# Shaping a minibinder for a Desulfovibrio plasmid stabilization protein

Our starting design is an 87-residue minibinder aimed at a plasmid stabilization protein from Desulfovibrio, possibly just one domain of it.

Target: MKVVWTEAADTDRERIVLFIAADNPHAAIELDALFTAAADSLAALPFRGRIGRVAGTRELVVHKNYILVYGHDALRATLYIKAVVHAALQYPPESVAPDRP

Starting design: QHYSEKEDKKLLVKALKAIAKEAKKEGDKETLRKARKLLRKLKRVRFKRQSPRVRHRLLRQLVGKARNGGGSVAHLYDVADALVTIQ

Predicted starting complex, target first:
């Protein structure tokens, strides 16, 4: 099984790491390596993350404050990293919260 | 896009040379020594396991900032140092 980072997830990752690097370069690079290692682990352990807040996704805690949001495309044998979020932030974003039926 | 380690190592060299030059102009002897030391050990230098996209973006920022005087040379060295390990 292969692991693919979506453009959105790569953008999230880049934003987070560059923000931290402004003050603490070593911590930023260590976190980025943890993102890589955690995502790669999902190839062998696709159910490692908890069932996600968004239907069809799972969430893997990478660092005490960061989460990889991912989904599985069984037809392509591919896991997609869809977002990287800070654990304290609302996900999905508040501006489009759907009403319940 | 494809972000090769070979091309990024060339960017690292450019960044360290620019950091050393600026550190010398500013009288930052500590950063100058560190940058020159890393350049001497370049054959043993390897990138850590980071996103190629993040690695490339940081290296391009380092080259630009070091050449244009945008930021502390000590901080710019710390970014370069964070990206690598010595074998």
């Amino acid at each position: 099984m292969k692991v693919v980072w979506t453009e959105a997830a790569d953008t999230d990752r880049e934003r987070i790491v560059l923000f931290i690097a402004a003050d603490n370069p070593h911590a930023a690079i260590e976190l980025d390596a943890l993102f890589t290692a955690a995502a790669d682990s999902l190839a062998a352990l696709p159910f490692r993350g908890r069932i996600g807040r968004v239907a069809g996704t799972r969430e893997l805690v990478v660092h005490k404050n960061y989460i990889l949001v991912y989904g599985h495309d069984a037809l392509r044998a591919t896991l997609y990293i869809k977002a990287v979020v800070h654990a304290a932030l609302q996900y999905p974003p508040e501006s489009v919260a759907p009403d319940r039926p | 896009q494809h972000y090769s380690e070979k091309e990024d190592k060339k960017l690292l060299v450019k960044a360290l040379k620019a950091i050393a030059k600026e550190a010398k102009k500013e009288g930052d002897k500590e950063t100058l020594r560190k940058a020159r030391k890393l350049l001497r050990k370049l054959k043993r230098v390897r990138f850590k396991r980071q996103s190629p996209r993040v690695r490339h973006r940081l290296l391009r920022q380092l080259v630009g900032k070091a050449r244009n005087g945008g930021g502390s040379v000590a901080h710019l060295y710390d970014v370069a140092d964070a990206l690598v390990t010595i074998q």

Every structure and binding outcome here is computed, and nothing is measured.

The binder lies across a helical face of the target. Its loop residues Gln50 and Ser51 meet target Asp32. From its third helix, Arg53 and Arg57 reach target glutamates, while Val54 and Leu58 cover target Val17 and Leu18. Its fourth helix rests against target Pro25, His26 and Ile29.

Each round alters the best design so far, called the template.

## Round 1: D78A

What does trimming this fourth-helix aspartate to alanine do?

Result: Predicted binding is weaker. Asp78 only grazes target Pro25 and His26, whereas alanine settles against Pro25. Polarity may matter more than close packing at this edge.

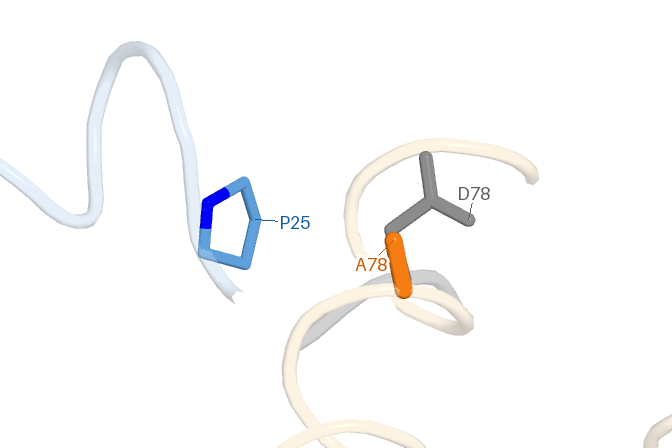
D78A by target Pro25, with the old side chain gray, the new one orange and the target blue. Each close-up shows one of several predicted models, with close polar atoms joined by dashes; the text counts only contacts that most of the models share.

## Round 2: V54M

How does a longer hydrophobic residue fare in the third helix?

Result: The calculation strongly disfavors it. Methionine keeps valine's contacts with target Glu14, Val17 and Asp32 and adds Ile29, but binder Arg53 slips off target Asp10. The long, flexible chain may fit this central spot poorly.

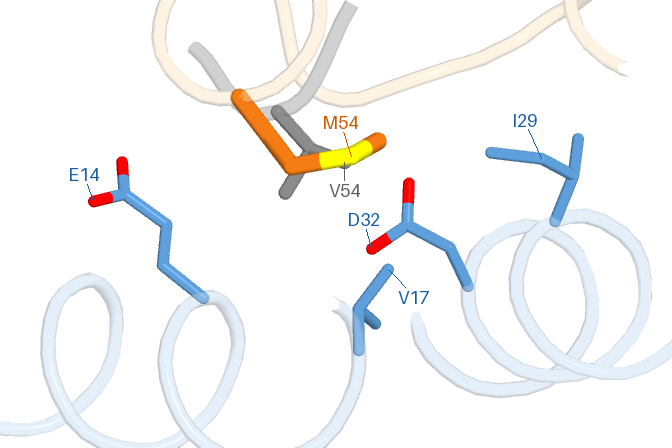
V54M with target Glu14, Val17, Ile29 and Asp32.

## Round 3: R49Q, R57L and L83K

What if two arginines turn neutral and a leucine gains a charge?

Result: The set is predicted to be very harmful, and no reliable binding arrangement emerges. Leu57 cannot form arginine's salt bridge to target Glu14, and Lys83 puts charge where leucine met target Ile29. Either could contribute, as could the loop change.

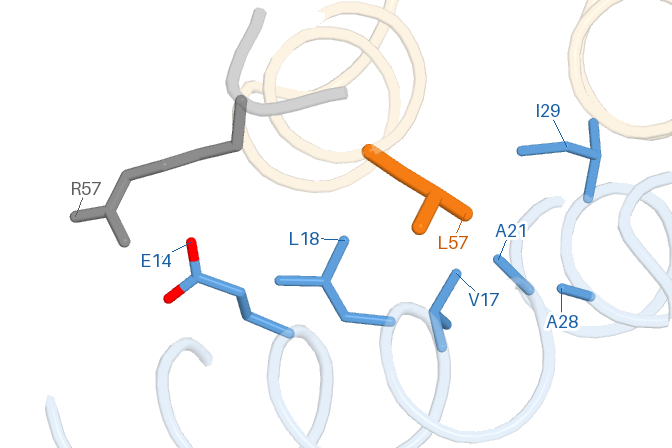
R57L, overlaid on the template's pose, with target Glu14, Val17, Leu18, Ala21, Ala28 and Ile29.

## Round 4: R49K

Can lysine stand in for this loop arginine?

Result: The swap is predicted to be harmless, with no clear gain, so the template stays. Both side chains are long and positive, and both merely brush the target around Ala33 and Thr36.

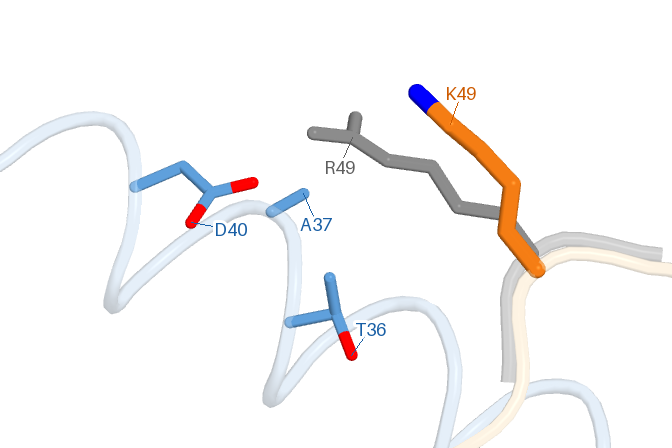
R49K near target Thr36, Ala37 and Asp40.

## Round 5: Q50Y, V54Y and D78Q

What happens with two tyrosines and a glutamine?

Result: Predicted binding is much weaker, and the binder's placement becomes uncertain. Rings replace smaller side chains that lay against target Asp32, so crowding is plausible, though no substitution is isolated.

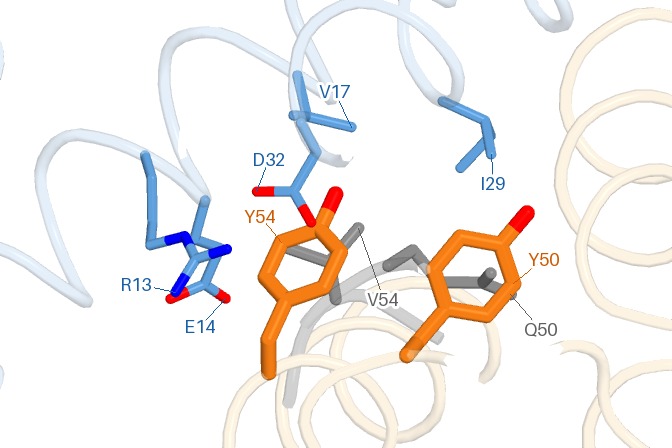
V54Y and Q50Y with target Arg13, Glu14, Val17, Ile29 and Asp32.

## Round 6: R49L, S51F and H75W

How does a more hydrophobic loop fare alongside a tryptophan?

Result: This combination is heavily disfavored by the calculation. Leu49 reaches target Asp32, but Phe51 lies among target Asp10, Arg13 and Glu14 without serine's backbone hydrogen bond to Asp32. Trp75 largely gives up histidine's hold on target Ala22 and Pro25, and binder Asp81 loses its hydrogen bond to target His26. The new nonpolar contacts apparently cannot repay these losses.

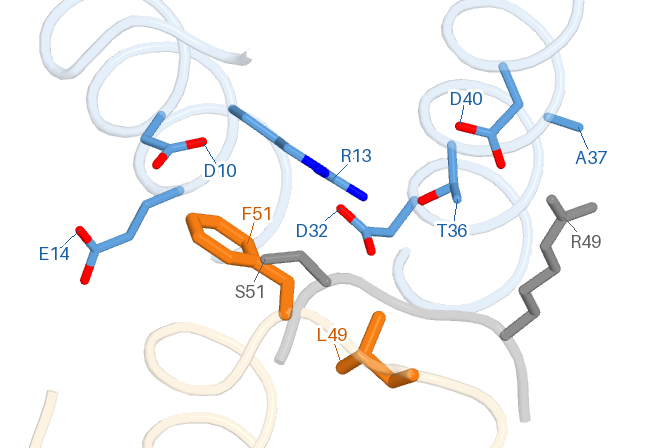
S51F and R49L with target Asp10, Arg13, Glu14, Asp32, Thr36, Ala37 and Asp40.

## Round 7: D78F

What does an aromatic ring do at binder position 78?

Result: Predicted binding weakens sharply. Phenylalanine presses against target Pro25 and His26, which aspartate only skims. As with alanine, a nonpolar residue makes closer contact yet fares worse.

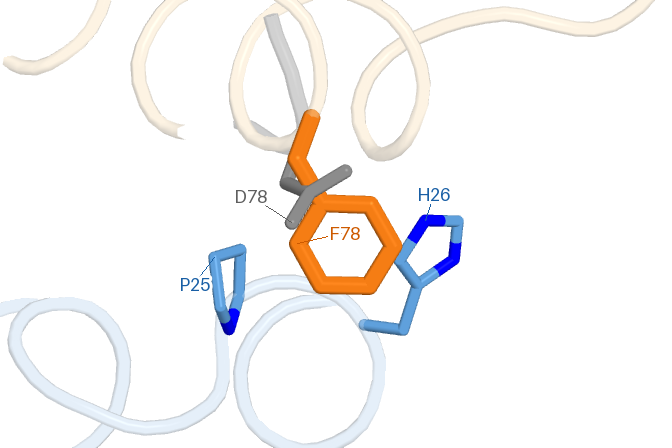
D78F beside target Pro25 and His26.

## Round 8: G64T

Does replacing a third-helix glycine with threonine matter?

Result: It is predicted to be harmful. Neither residue makes lasting contact with the target, so the interface offers no explanation.

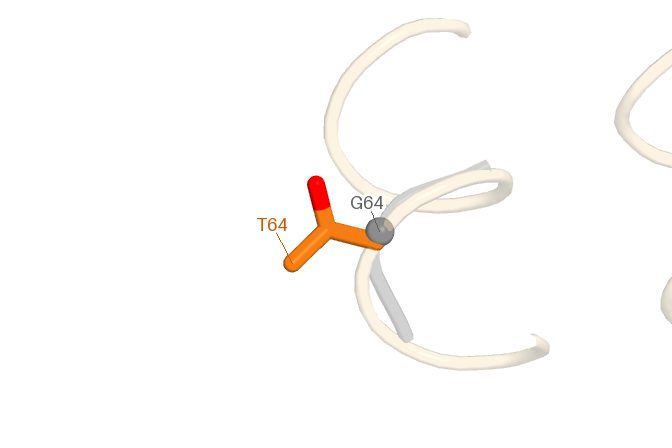
G64T, with no target residue near enough to draw.

## Round 9: V79A

What follows from shrinking this fourth-helix valine?

Result: The calculation is firmly against it. Alanine still touches target Pro25, but the binder shifts. Its His75 and Ala82 leave Pro25 and its Asp81 loses the hydrogen bond to His26, while its Leu58 picks up target Ile29. Valine's bulk seems to help seat the helix.

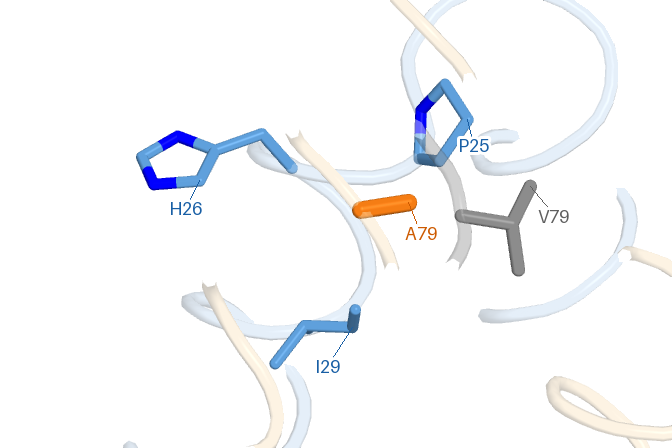
V79A with target Pro25, His26 and Ile29.

## Round 10: R49H, R53K and V79T

How do three fairly conservative substitutions add up?

Result: Together they give much weaker predicted binding. Lys53 keeps the salt bridge to target Glu14 but loses arginine's links to Glu7 and Asp10. His49 only skims target Ala33, and although Thr79 still meets Pro25, the hydrogen bond to His26 disappears. A thinner polar network is a plausible cause.

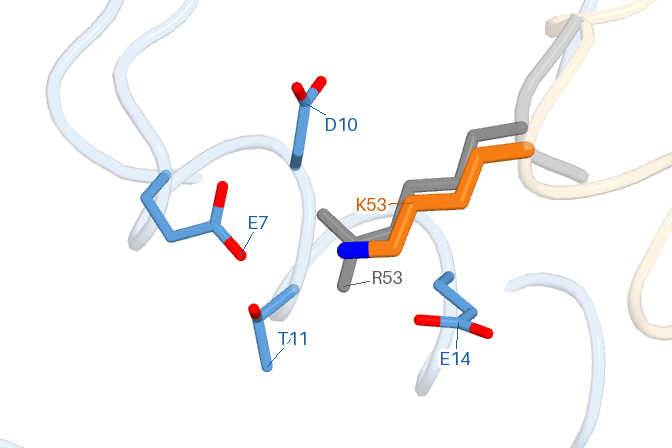
R53K with target Glu7, Asp10, Thr11 and Glu14.

## Round 11: R49V

What about a short, branched residue in place of the loop arginine?

Result: Valine is predicted to be very harmful. It leaves arginine's spot near target Thr36 for Ile29. The hydrogen bonds from binder Ser51 to target Asp32 and binder Asp81 to target His26 both vanish, suggesting a rearranged loop that unsettles the wider interface.

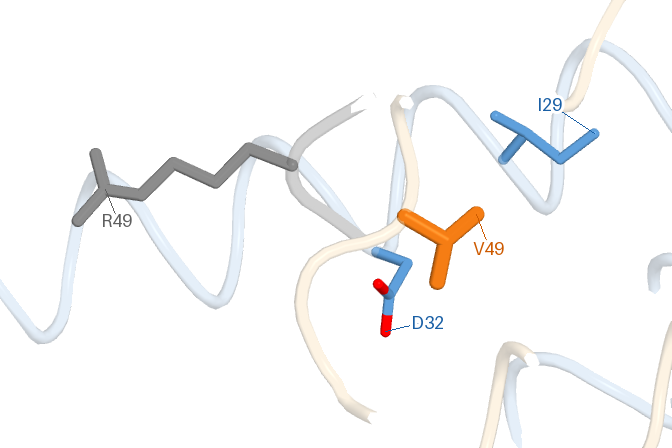
R49V by target Ile29 and Asp32, with the old binder overlaid on the new pose.

## Round 12: Q50Y, R57G and A82V

How do tyrosine, glycine and valine work together here?

Result: They are strongly disfavored, and the calculation finds no dependable placement. Gly57 removes a salt bridge to target Glu14 and may loosen the helix. Val82 adds bulk where alanine nestles among target Pro25, His26 and Ile29. Their effects cannot be separated from that of Tyr50.

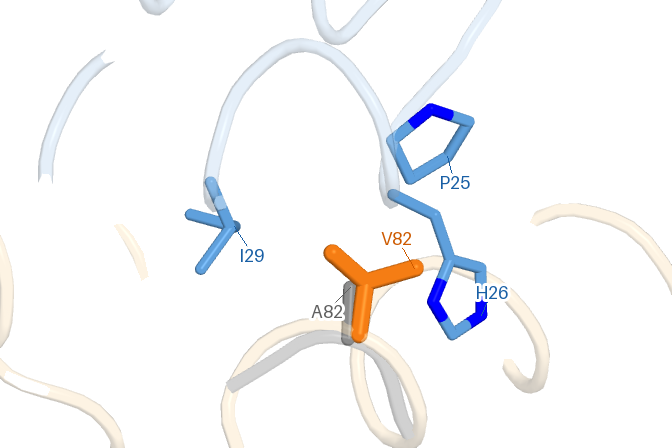
A82V, overlaid on the template's pose, with target Pro25, His26 and Ile29.

## Round 13: Q50I

What does isoleucine do in place of the loop glutamine?

Result: Predicted binding is stronger, and this becomes the template. Glutamine rests only on target Asp32, while isoleucine also covers Ile29 and Ala33. It probably helps by burying that nonpolar patch while the surrounding hydrogen bonds survive.

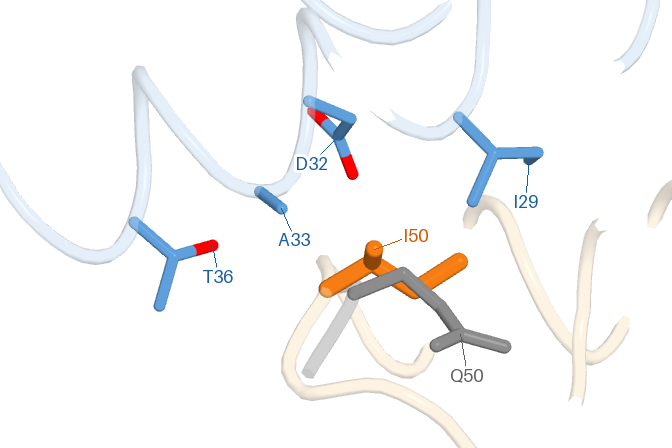
Q50I with target Ile29, Asp32, Ala33 and Thr36.

## Round 14: A82P

How does the fourth helix respond to proline?

Result: The substitution is predicted to be very harmful, leaving no trustworthy model of the complex. Proline lacks the backbone NH a helix uses for hydrogen bonding, and it likely distorts the spot where alanine meets target Pro25, His26 and Ile29.

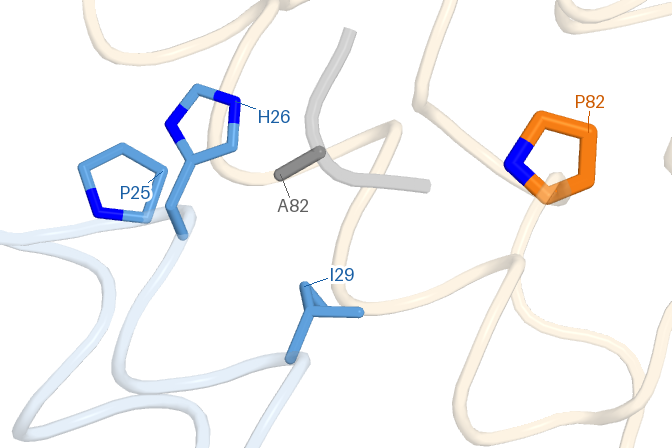
A82P, overlaid on the template's pose, with target Pro25, His26 and Ile29.

## Round 15: L32E, K48M and V54I

What comes of changing the second helix, loop and third helix at once?

Result: The calculation favors the trio, and all three carry forward into the template. Met48 lies against target Ile29, which lysine only brushed. Ile54 keeps valine's branched shape and its contacts with target Glu14 and Val17 while adding Arg13, though binder Arg53 leaves target Asp10. Binder position 32 stays off the interface. Better packing may explain the gain, but no single substitution can claim it.

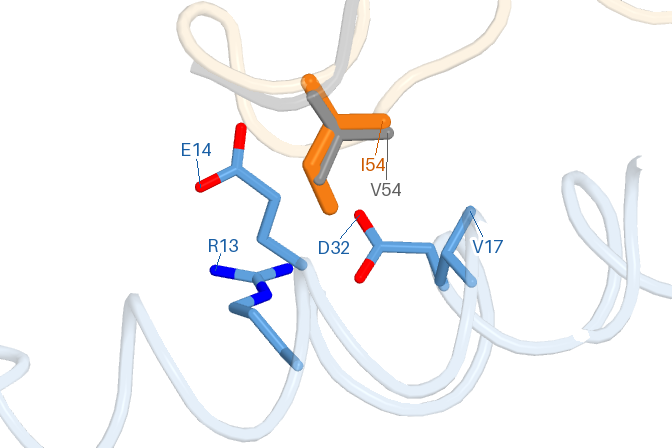
V54I with target Arg13, Glu14, Val17 and Asp32.

## Round 16: D78S

What does serine do at binder position 78?

Result: Predicted binding is essentially unchanged, and the template keeps Asp78. Aspartate now rests on target Pro25, while serine lightly touches Pro25 and His26. Given the alanine and phenylalanine results, a small polar residue seems to suffice, charged or not.

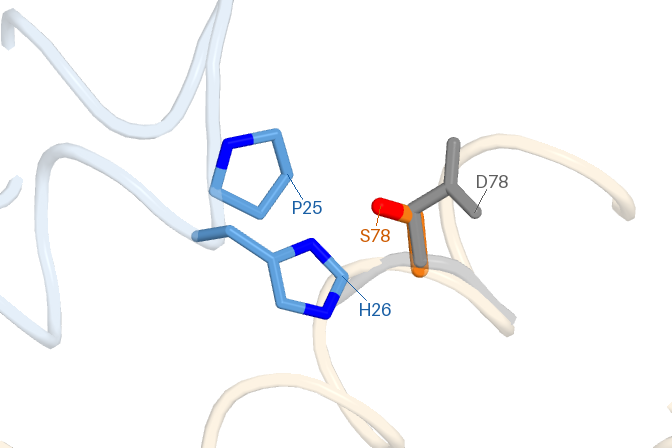
D78S near target Pro25 and His26.

## Round 17: R49K

How does this swap play out on the current template?

Result: It is again predicted to be harmless but no better, so arginine stays. Arg49 now forms a salt bridge with target Asp40, whereas lysine just grazes Asp32, Ala33 and Thr36. That bridge appears dispensable.

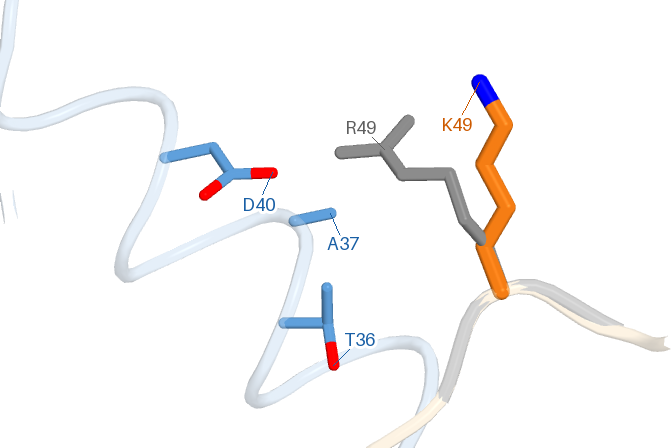
R49K with target Thr36, Ala37 and Asp40.

## Round 18: L58E, A82G and L83S

What if three nonpolar residues become glutamate, glycine and serine?

Result: Predicted binding is far weaker, with no convincing docked arrangement. Glu58 brings charge to where leucine covered target Leu18, while Gly82 and Ser83 strip nonpolar surface from around target Ile29. Lost hydrophobic packing is the likely shared cause.

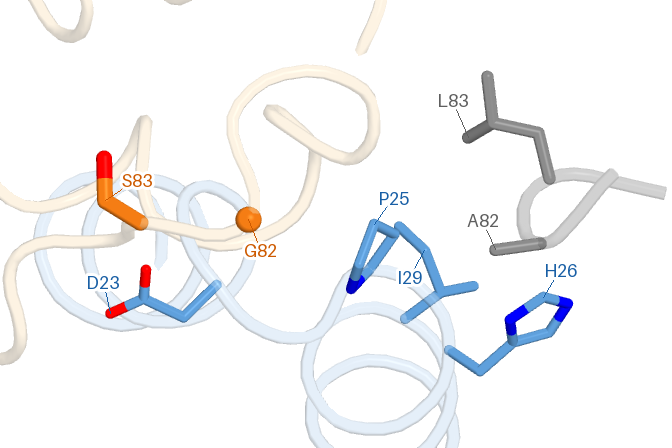
A82G and L83S, overlaid on the template's pose, with target Asp23, Pro25, His26 and Ile29.

## What this target wants

The best design carries L32E, K48M, Q50I and V54I. Its predicted binding is much stronger than the starting design's, and its interface is modelled with confidence.

Final design: QHYSEKEDKKLLVKALKAIAKEAKKEGDKETERKARKLLRKLKRVRFMRISPRIRHRLLRQLVGKARNGGGSVAHLYDVADALVTIQ

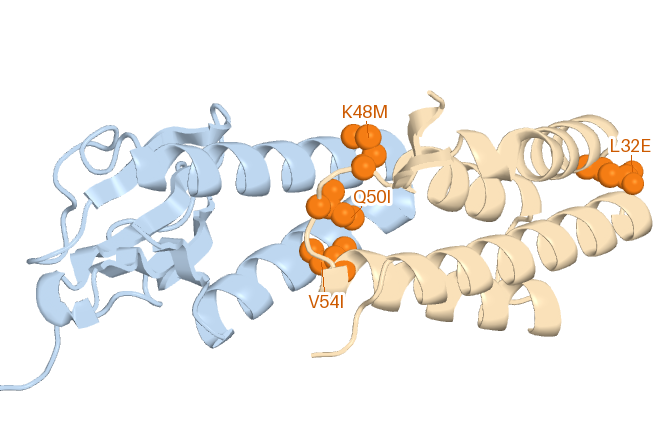
The final complex, with the target pale blue, the binder pale orange and the changed side chains as orange spheres.

The predictions favor nonpolar cover for target Ile29, supplied by binder Met48, Ile50, Ala82 and Leu83, with Ile50 the clearest single gain. They also favor a compact, branched residue at binder position 54 over target Val17, leucine at 58 over Leu18, and valine at 79 against Pro25.

Around this core, the favored designs keep binder Arg53 and Arg57 facing the target's acidic Glu7 and Glu14 patch, though these arginines change only in combinations. They also retain hydrogen bonds from Ser51's backbone to target Asp32 and from Asp81 to target His26. Binder position 49 suits arginine or lysine, and 78 a small polar residue.

The predictions argue against valine at binder position 49, methionine at 54, threonine at 64, nonpolar residues at 78, alanine at 79 and proline at 82. Added contact looks most useful when it covers nonpolar target surface and leaves the hydrogen bonds in place.